Changing a minibinder against a zinc-binding protein

The target was a zinc-binding protein, or possibly one domain of it. Its site was a patch of helices and loops, with charged side chains set among hydrophobic ones.

Target sequence: MIQRQDYRKLPIVYACSGCSSAAQTANYIALKLDRDGEAEMSCISGVGGNVAHLVNIARSGRPIIALDGCPLACTLHCLAQRRISADYHLQLHEHGVRKKYHADFDREQADRIAAEVALEARRLRTQEDSEKNVDSEPTDCRTSKSGQA

The starting binder was a helical miniprotein of 82 residues: SLEELIEELRRIRRKFQRVVLEIYEKGLISEDQMDKAFALAFDMGLFIGELAKNLGLEKKGKELLKAFKKFYKEAKEIKENN

Computed backbone of the complex, before any changes:
């Protein structure tokens, strides 16, 4: 169970804000991670719009998860405008999510992807906790195939 | 090994940017200096990633990441000693 102050230790999750079913899938996953206590969802449009408080959250040094519905990678681009990288970037079209307009998303597909992202969120949080207690730079960390370099 | 390099790069870049922000919050650098350091860290990460992922120069990428780690450690010392 996550208490109110514990959210600051979670990874931050951003999802693109498009109108397509793929963007809706990204948004649903981000909300589910937040509701389940796996990541804290923040506002990508505030980051893209250079809203100081929301940019400061993105700059907090917490691990960042970015979910994009399509190859345009709008979430990643918003972060890049503020010179911030994602630690894990998921492009849903690479995971079988098709971009459709004026249609609902596949909830079962979204739930399966959300479970995968939750594992990554836990890995990022565990990595952060270990490094706060150790000053060395580990070389055995798992990496995602997506995300900014 | 490539995946390990990219993950370590992401972590070091994030940690460096956090330390730079903390140095700024202590009043040791200007907002402009902080913004430039953020941008340099971001660009260094893109360059190291490009070398390792797209140009087949993973060994060079590792060497540059080691140098980036040194910058991070020096920035951390500035924060801790002030």

The structures were all modelled, so every effect on binding described here is a prediction and not a measurement.

In the starting model, the binder's helix 1 made salt bridges from E7 to target R123, from R14 to target D87 and E128, and from R11 and K15 to target E131. On helix 2, F38 lay against target R59, and F42 against target A80, R83 and I84. Each mutant was made from, and compared with, the best design up to that point, which I call the baseline.

The first mutant, L2N with E7D, came out ahead in the prediction. Both positions were on helix 1, and position 2 had no persistent target contact before or after. The shorter D7 kept the glutamate's salt bridge to target R123 and hydrogen bond to Q127, and also packed against Q127 as the binder shifted. A closer fit may have helped, but neither change was tried alone. Both went into the baseline.

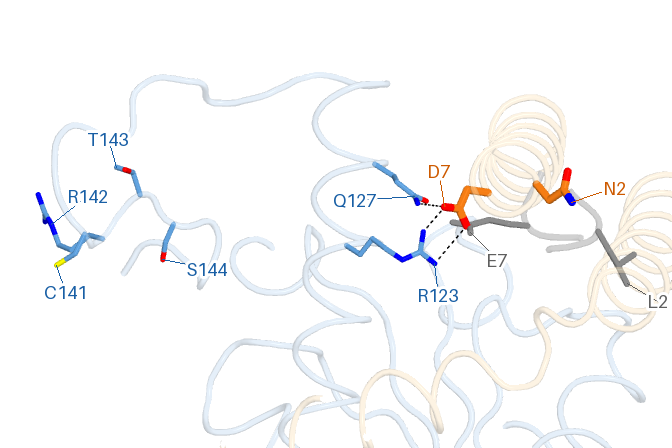
E7D and L2N with target R123, Q127 and C141 to S144; old side chains are gray, new ones orange and target residues blue. Each close-up shows one of several predicted models, with close polar atoms joined by dashes; a bond that most other predictions lack is treated as absent in the text.

R10H with A39N was predicted to be harmful. On helix 1, arginine and histidine alike only grazed target D87. On helix 2, N39 hydrogen-bonded to and packed against target R83, which alanine had hardly reached. The binder moved, however, drawing R13 off target S85 and F38 off target I84, and those losses may have outweighed the new bond.

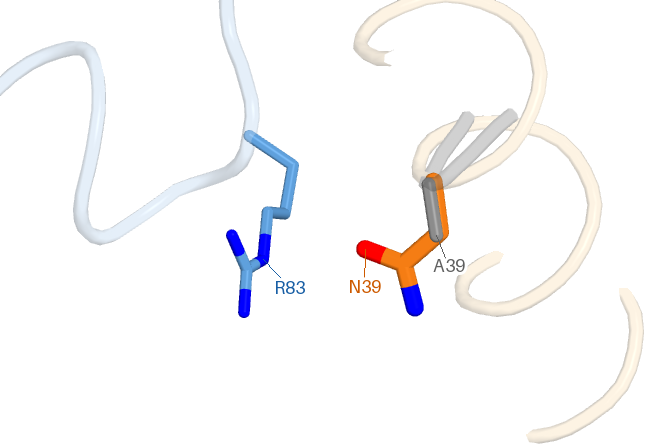
A39N with target R83.

Pairing R10H with G56E also left the design behind in the prediction. H10 brushed target A86 and D87, while position 56, in a binder loop, had no lasting contact as either residue. The binder shifted and R14 stopped packing on target G61. Losing a positive charge near an aspartate or a flexible loop glycine could have been responsible.

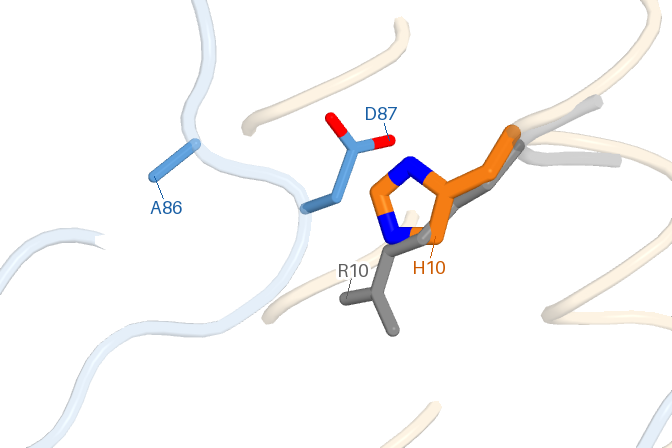
R10H with target A86 and D87.

R14E, on helix 1, was predicted to be very harmful. R14 had lain against target G61, P63 and D87, formed salt bridges with D87 and E128, and hydrogen-bonded to Q127. With glutamate there, the binder had no reliable placement. The likely reason was that an acid between the target's carboxylates turned attraction into repulsion.

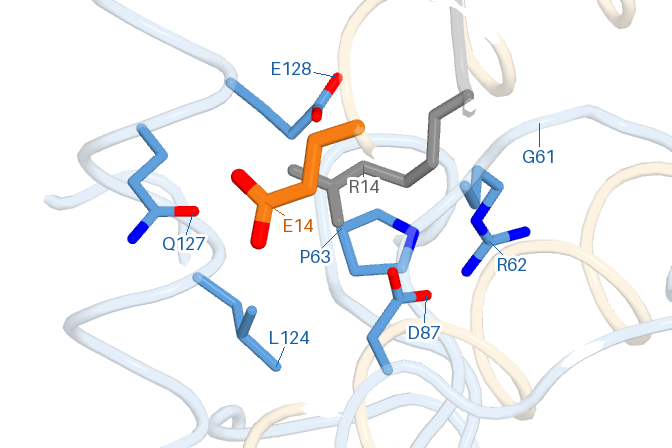
R14E, laid onto the earlier pose, with target G61, P63, D87, Q127 and E128.

The mutant carrying R13N and G61Y came out far behind in the prediction. R13, on helix 1, had packed on target S85 and paired with D87, a charge interaction that a short, neutral asparagine cannot supply. The binder's own G61, on helix 3, had just skimmed target H95, and tyrosine added considerable bulk there. No dependable binding mode emerged, and either change could have been the cause.

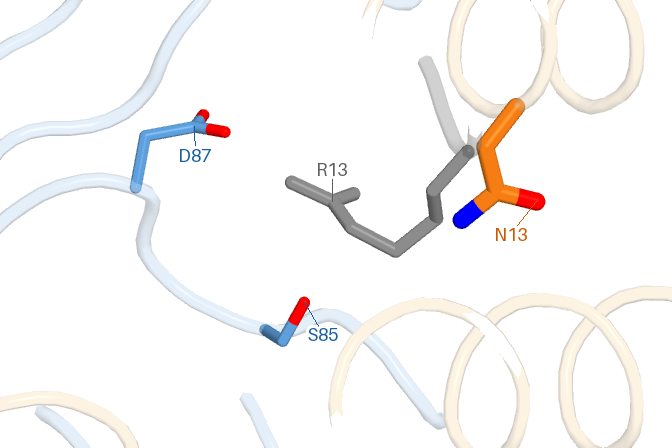
R13N with target S85 and D87.

K60D, on helix 3, was predicted to be harmful. Neither lysine nor aspartate held a contact with the target, so the interface offered no explanation. Aspartate's poor helix propensity or the reversed charge might have acted indirectly.

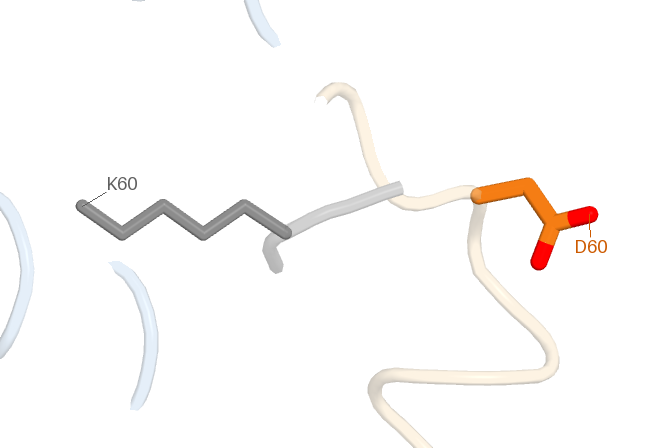
K60D, with the old binder laid onto the new pose and no target residue near enough to draw.

With R18D and G61K together, the design fell far behind in the prediction. R18, on helix 1, had packed against target G61, hydrogen-bonded to its backbone and paired with E128, despite lying near the positive K132. The mutant could not be placed with confidence. An aspartate facing E128 was a plausible cause, although the lysine replacing the binder's glycine on helix 3 may have contributed.

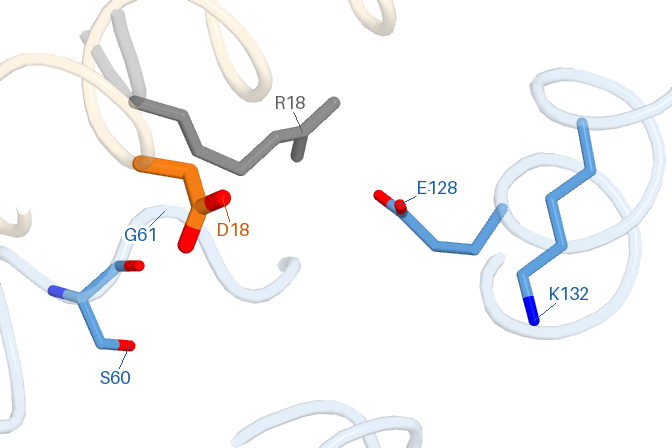
R18D with target S60, G61, E128 and K132.

F38E with K60Y was predicted to be harmful. F38 had rested on target R59 and I84, whereas K60 had no stable contact, and the mutant's position on the target was uncertain. Glutamate might in principle pair with R59, but it is a poor substitute for a ring covering isoleucine and an arginine's aliphatic stem. The tyrosine's share could not be separated out.

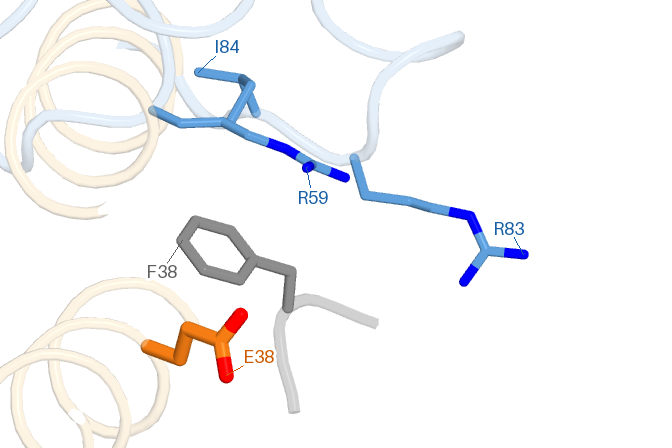
F38E, laid onto the earlier pose, with target R59, R83 and I84.

D7T came out behind in the prediction. Threonine still packed on target Q127 but lost the hydrogen bond to it and the salt bridge to R123. As the binder shifted, L21 gained contact with target R59, while R13, R14 and R18 lost packing on target S85, D87 and G61, respectively. The carboxylate seemed to help hold the whole of helix 1 in place.

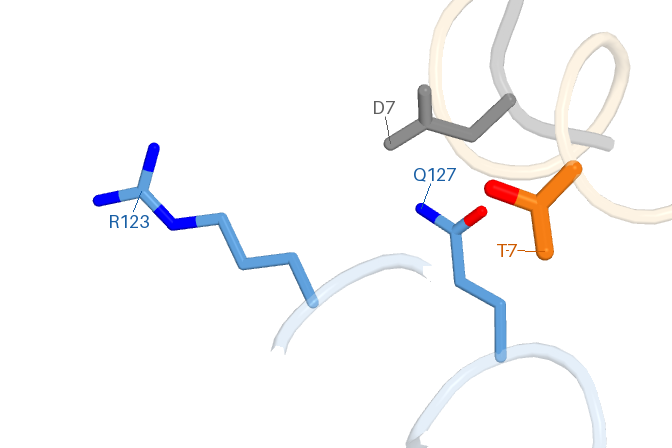
D7T with target R123 and Q127.

G49K, on helix 2, was predicted to be helpful. Glycine had made no steady contact, and lysine only just reached target L76. The binder settled differently, with R10 packing on target D87 and L21 on R59, though R13 left S85. So light a touch hardly explained the gain, and I suspect that replacing a glycine firmed up the helix. K49 joined N2 and D7 in the baseline.

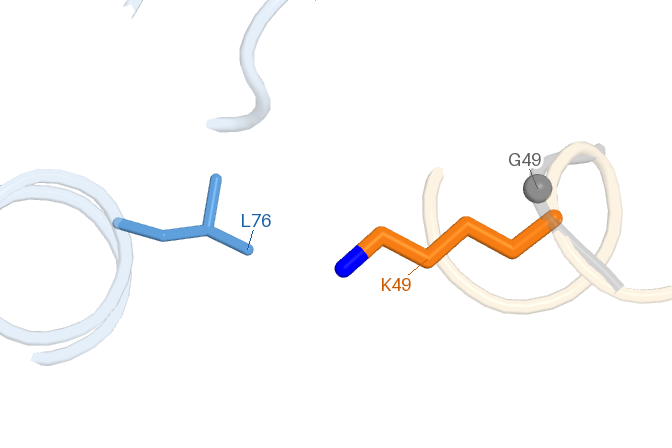
G49K with target L76.

R10H with I23A came out behind this new baseline in the prediction. R10 had packed on target D87, albeit close to the like-charged R123, and histidine kept only a glancing contact. Position 23, also on helix 1, did not engage the target in either form. In the shifted binder, R13 regained target S85 and R14 hydrogen-bonded to Q127, but R11 lost its packing on Q127. The weaker hold on D87 was one possible cause, and poorer packing within the binder another.

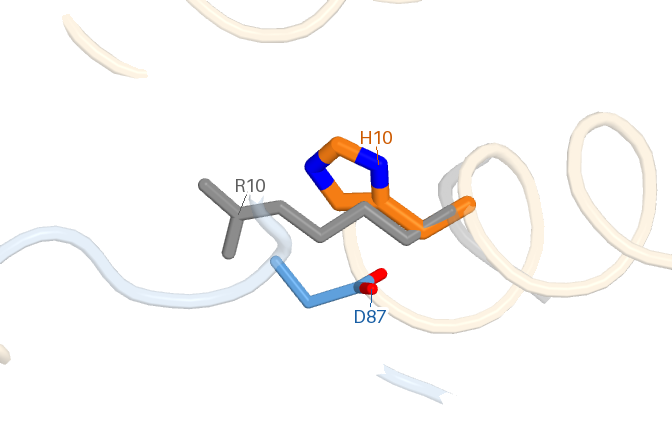
R10H with target D87.

D43E with L55K was predicted to be strongly harmful. Neither D43 on helix 2 nor L55 in the following loop had held a target contact, yet the mutant had no trustworthy pose. The contacts did not account for this. Putting a charge in place of leucine may have disturbed the binder's own fold.

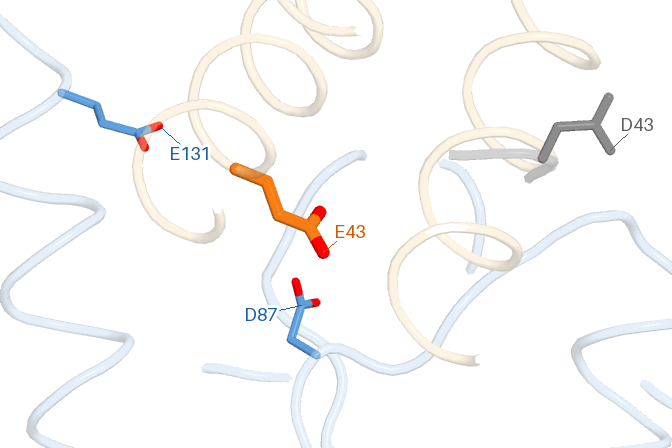
D43E, laid onto the earlier pose, with target D87 and E131.

K15L and K76Q together put the design far behind in the prediction. In the baseline, K15 on helix 1 had lightly touched target E131 and D135, and K76 on helix 3 had grazed D135. The mutant could not be positioned reliably. Both changes removed positive charge beside an acidic stretch of the target, so longer-range attraction may have mattered more than those slight contacts suggested.

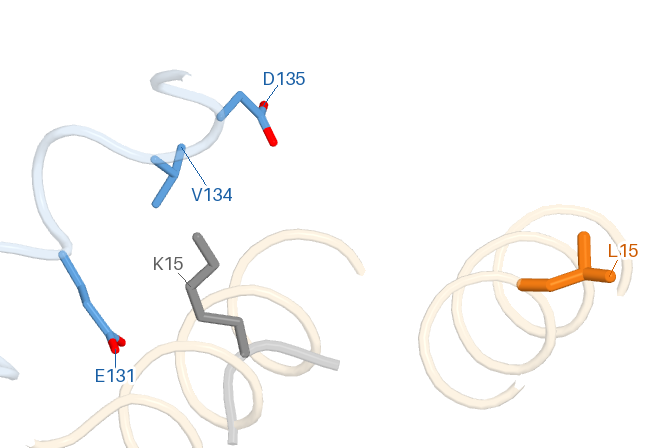
K15L, laid onto the earlier pose, with target E131, V134 and D135.

D7G was predicted to be very harmful. The links to target R123 and Q127 disappeared with nothing to replace them, and the binder moved so that R18 no longer packed on target G61. As with threonine, losing the acid probably loosened helix 1, and glycine may also have weakened the helix itself.

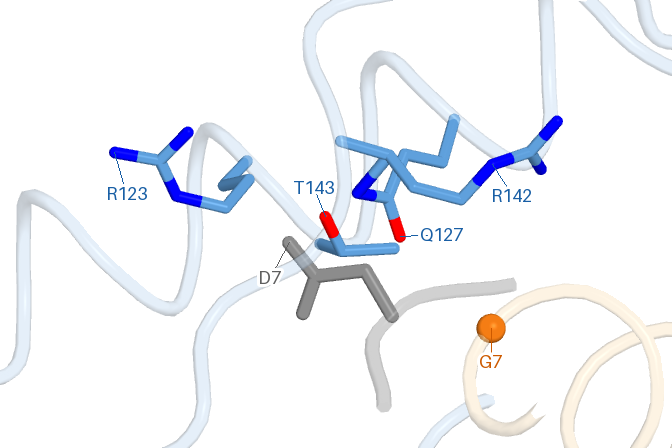
D7G with target R123, Q127, R142 and T143.

The helix 1 mutant R18I with L21V came out far behind in the prediction. Isoleucine still packed on target G61 but could make neither the backbone hydrogen bond nor the salt bridge to E128. The shorter valine scarcely reached target R59, where leucine had packed. The binder shifted, R13 gaining target S85 and R10 losing its packing on D87. Hydrophobic contact at position 18 appeared insufficient, though valine may have shared the blame.

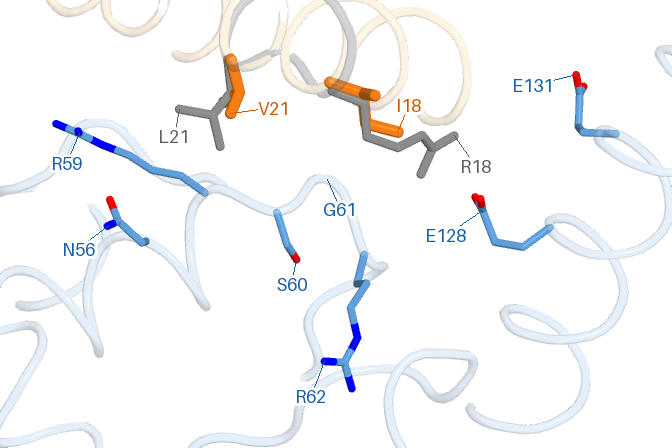
R18I and L21V with target N56, R59, G61, E128 and E131.

R10H on its own was predicted to be harmful. Histidine merely brushed target A86 and D87, and the shift that brought R13 onto target S85 and R14 into a hydrogen bond with Q127 did not compensate. This isolated a cost for the change, consistent with the earlier pairs containing it. Arginine's reach and charge probably suited D87 better.

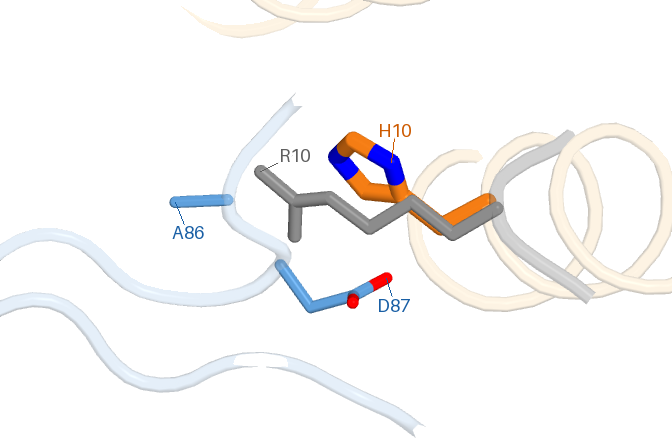
R10H with target A86 and D87.

A39N alone came out far behind in the prediction. Asparagine traded alanine's packing on target R83 for a hydrogen bond, while on helix 1 D7 lost its hydrogen bond to target Q127 and R11 its packing on E131. In this setting, the new bond seemed to come at the expense of the fit elsewhere.

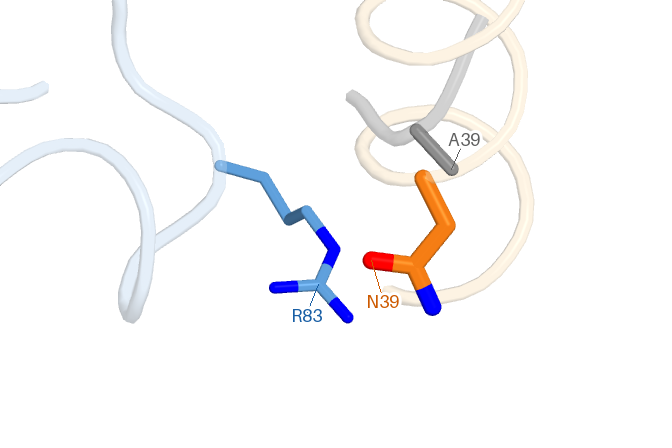
A39N with target R83.

E25Q with A39N was predicted to be helpful. On helix 1, E25 had made no lasting contact, and glutamine just touched target N56. N39 again hydrogen-bonded to target R83, but now the binder's D43 also formed a salt bridge with that arginine, and the helix 1 contacts held. Since A39N alone had done badly on the same baseline, E25Q made the difference, perhaps by removing a negative charge, though its faint contact did not explain how. It was never tried alone, and both changes were kept.

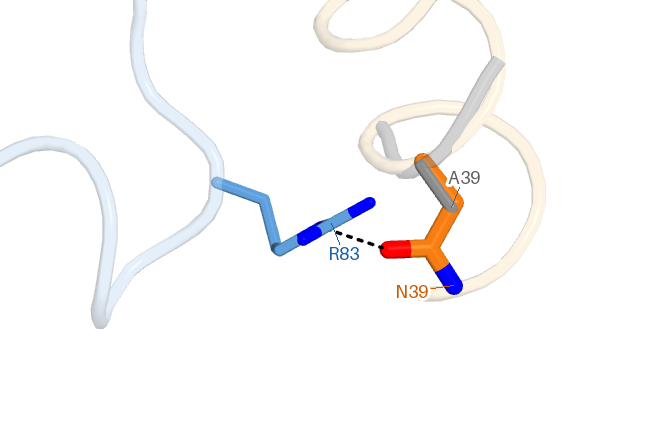
A39N with target R83.

That mutant was the best design overall, carrying L2N, E7D, E25Q, A39N and G49K. It came out far ahead of the start in the prediction, with a confidently modelled interface.

Final sequence: SNEELIDELRRIRRKFQRVVLEIYQKGLISEDQMDKAFNLAFDMGLFIKELAKNLGLEKKGKELLKAFKKFYKEAKEIKENN

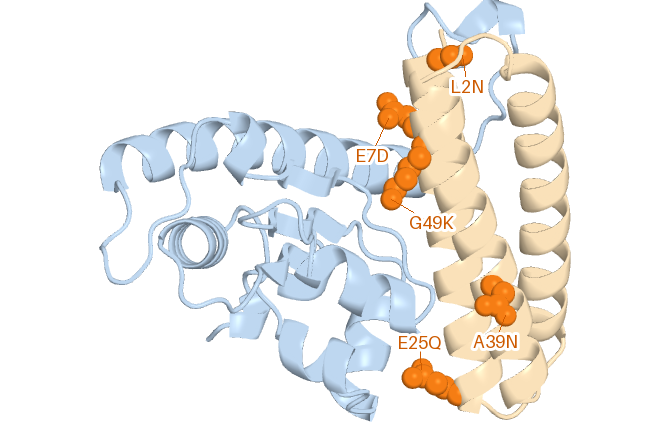
The final complex, with the target pale blue, the binder pale orange and side chains that differ from the start as orange spheres.

For this target, the predictions favored a binder whose helix 1 matched the charges opposite it. That meant an acid at position 7 for target R123 and Q127, followed by long basic side chains: R10 and R13 at target D87, R14 spanning D87 and E128, R18 at E128 and the G61 backbone, and R11 and K15 at E131. Single changes supported positions 7, 10 and 14 most directly, while the rest relied on paired changes or modelled contacts.

Beside that charged strip, the favored design covered target R59 with hydrophobic L21, M34 and F38, and laid aromatic F38 and F42 over the surface around target I84. Polar N39 and acidic D43 engaged target R83, but asparagine was favored only alongside Q25. Lysine was preferred to glycine at position 49.

The predictions argued against removing the acid at position 7, neutralizing or reversing the basic residues facing the target's acids, and probably against shortening or charging the hydrophobic contacts. They also favored caution at positions with no steady target contact, such as K60, and judging any new hydrogen bond by what happened to the rest of the interface.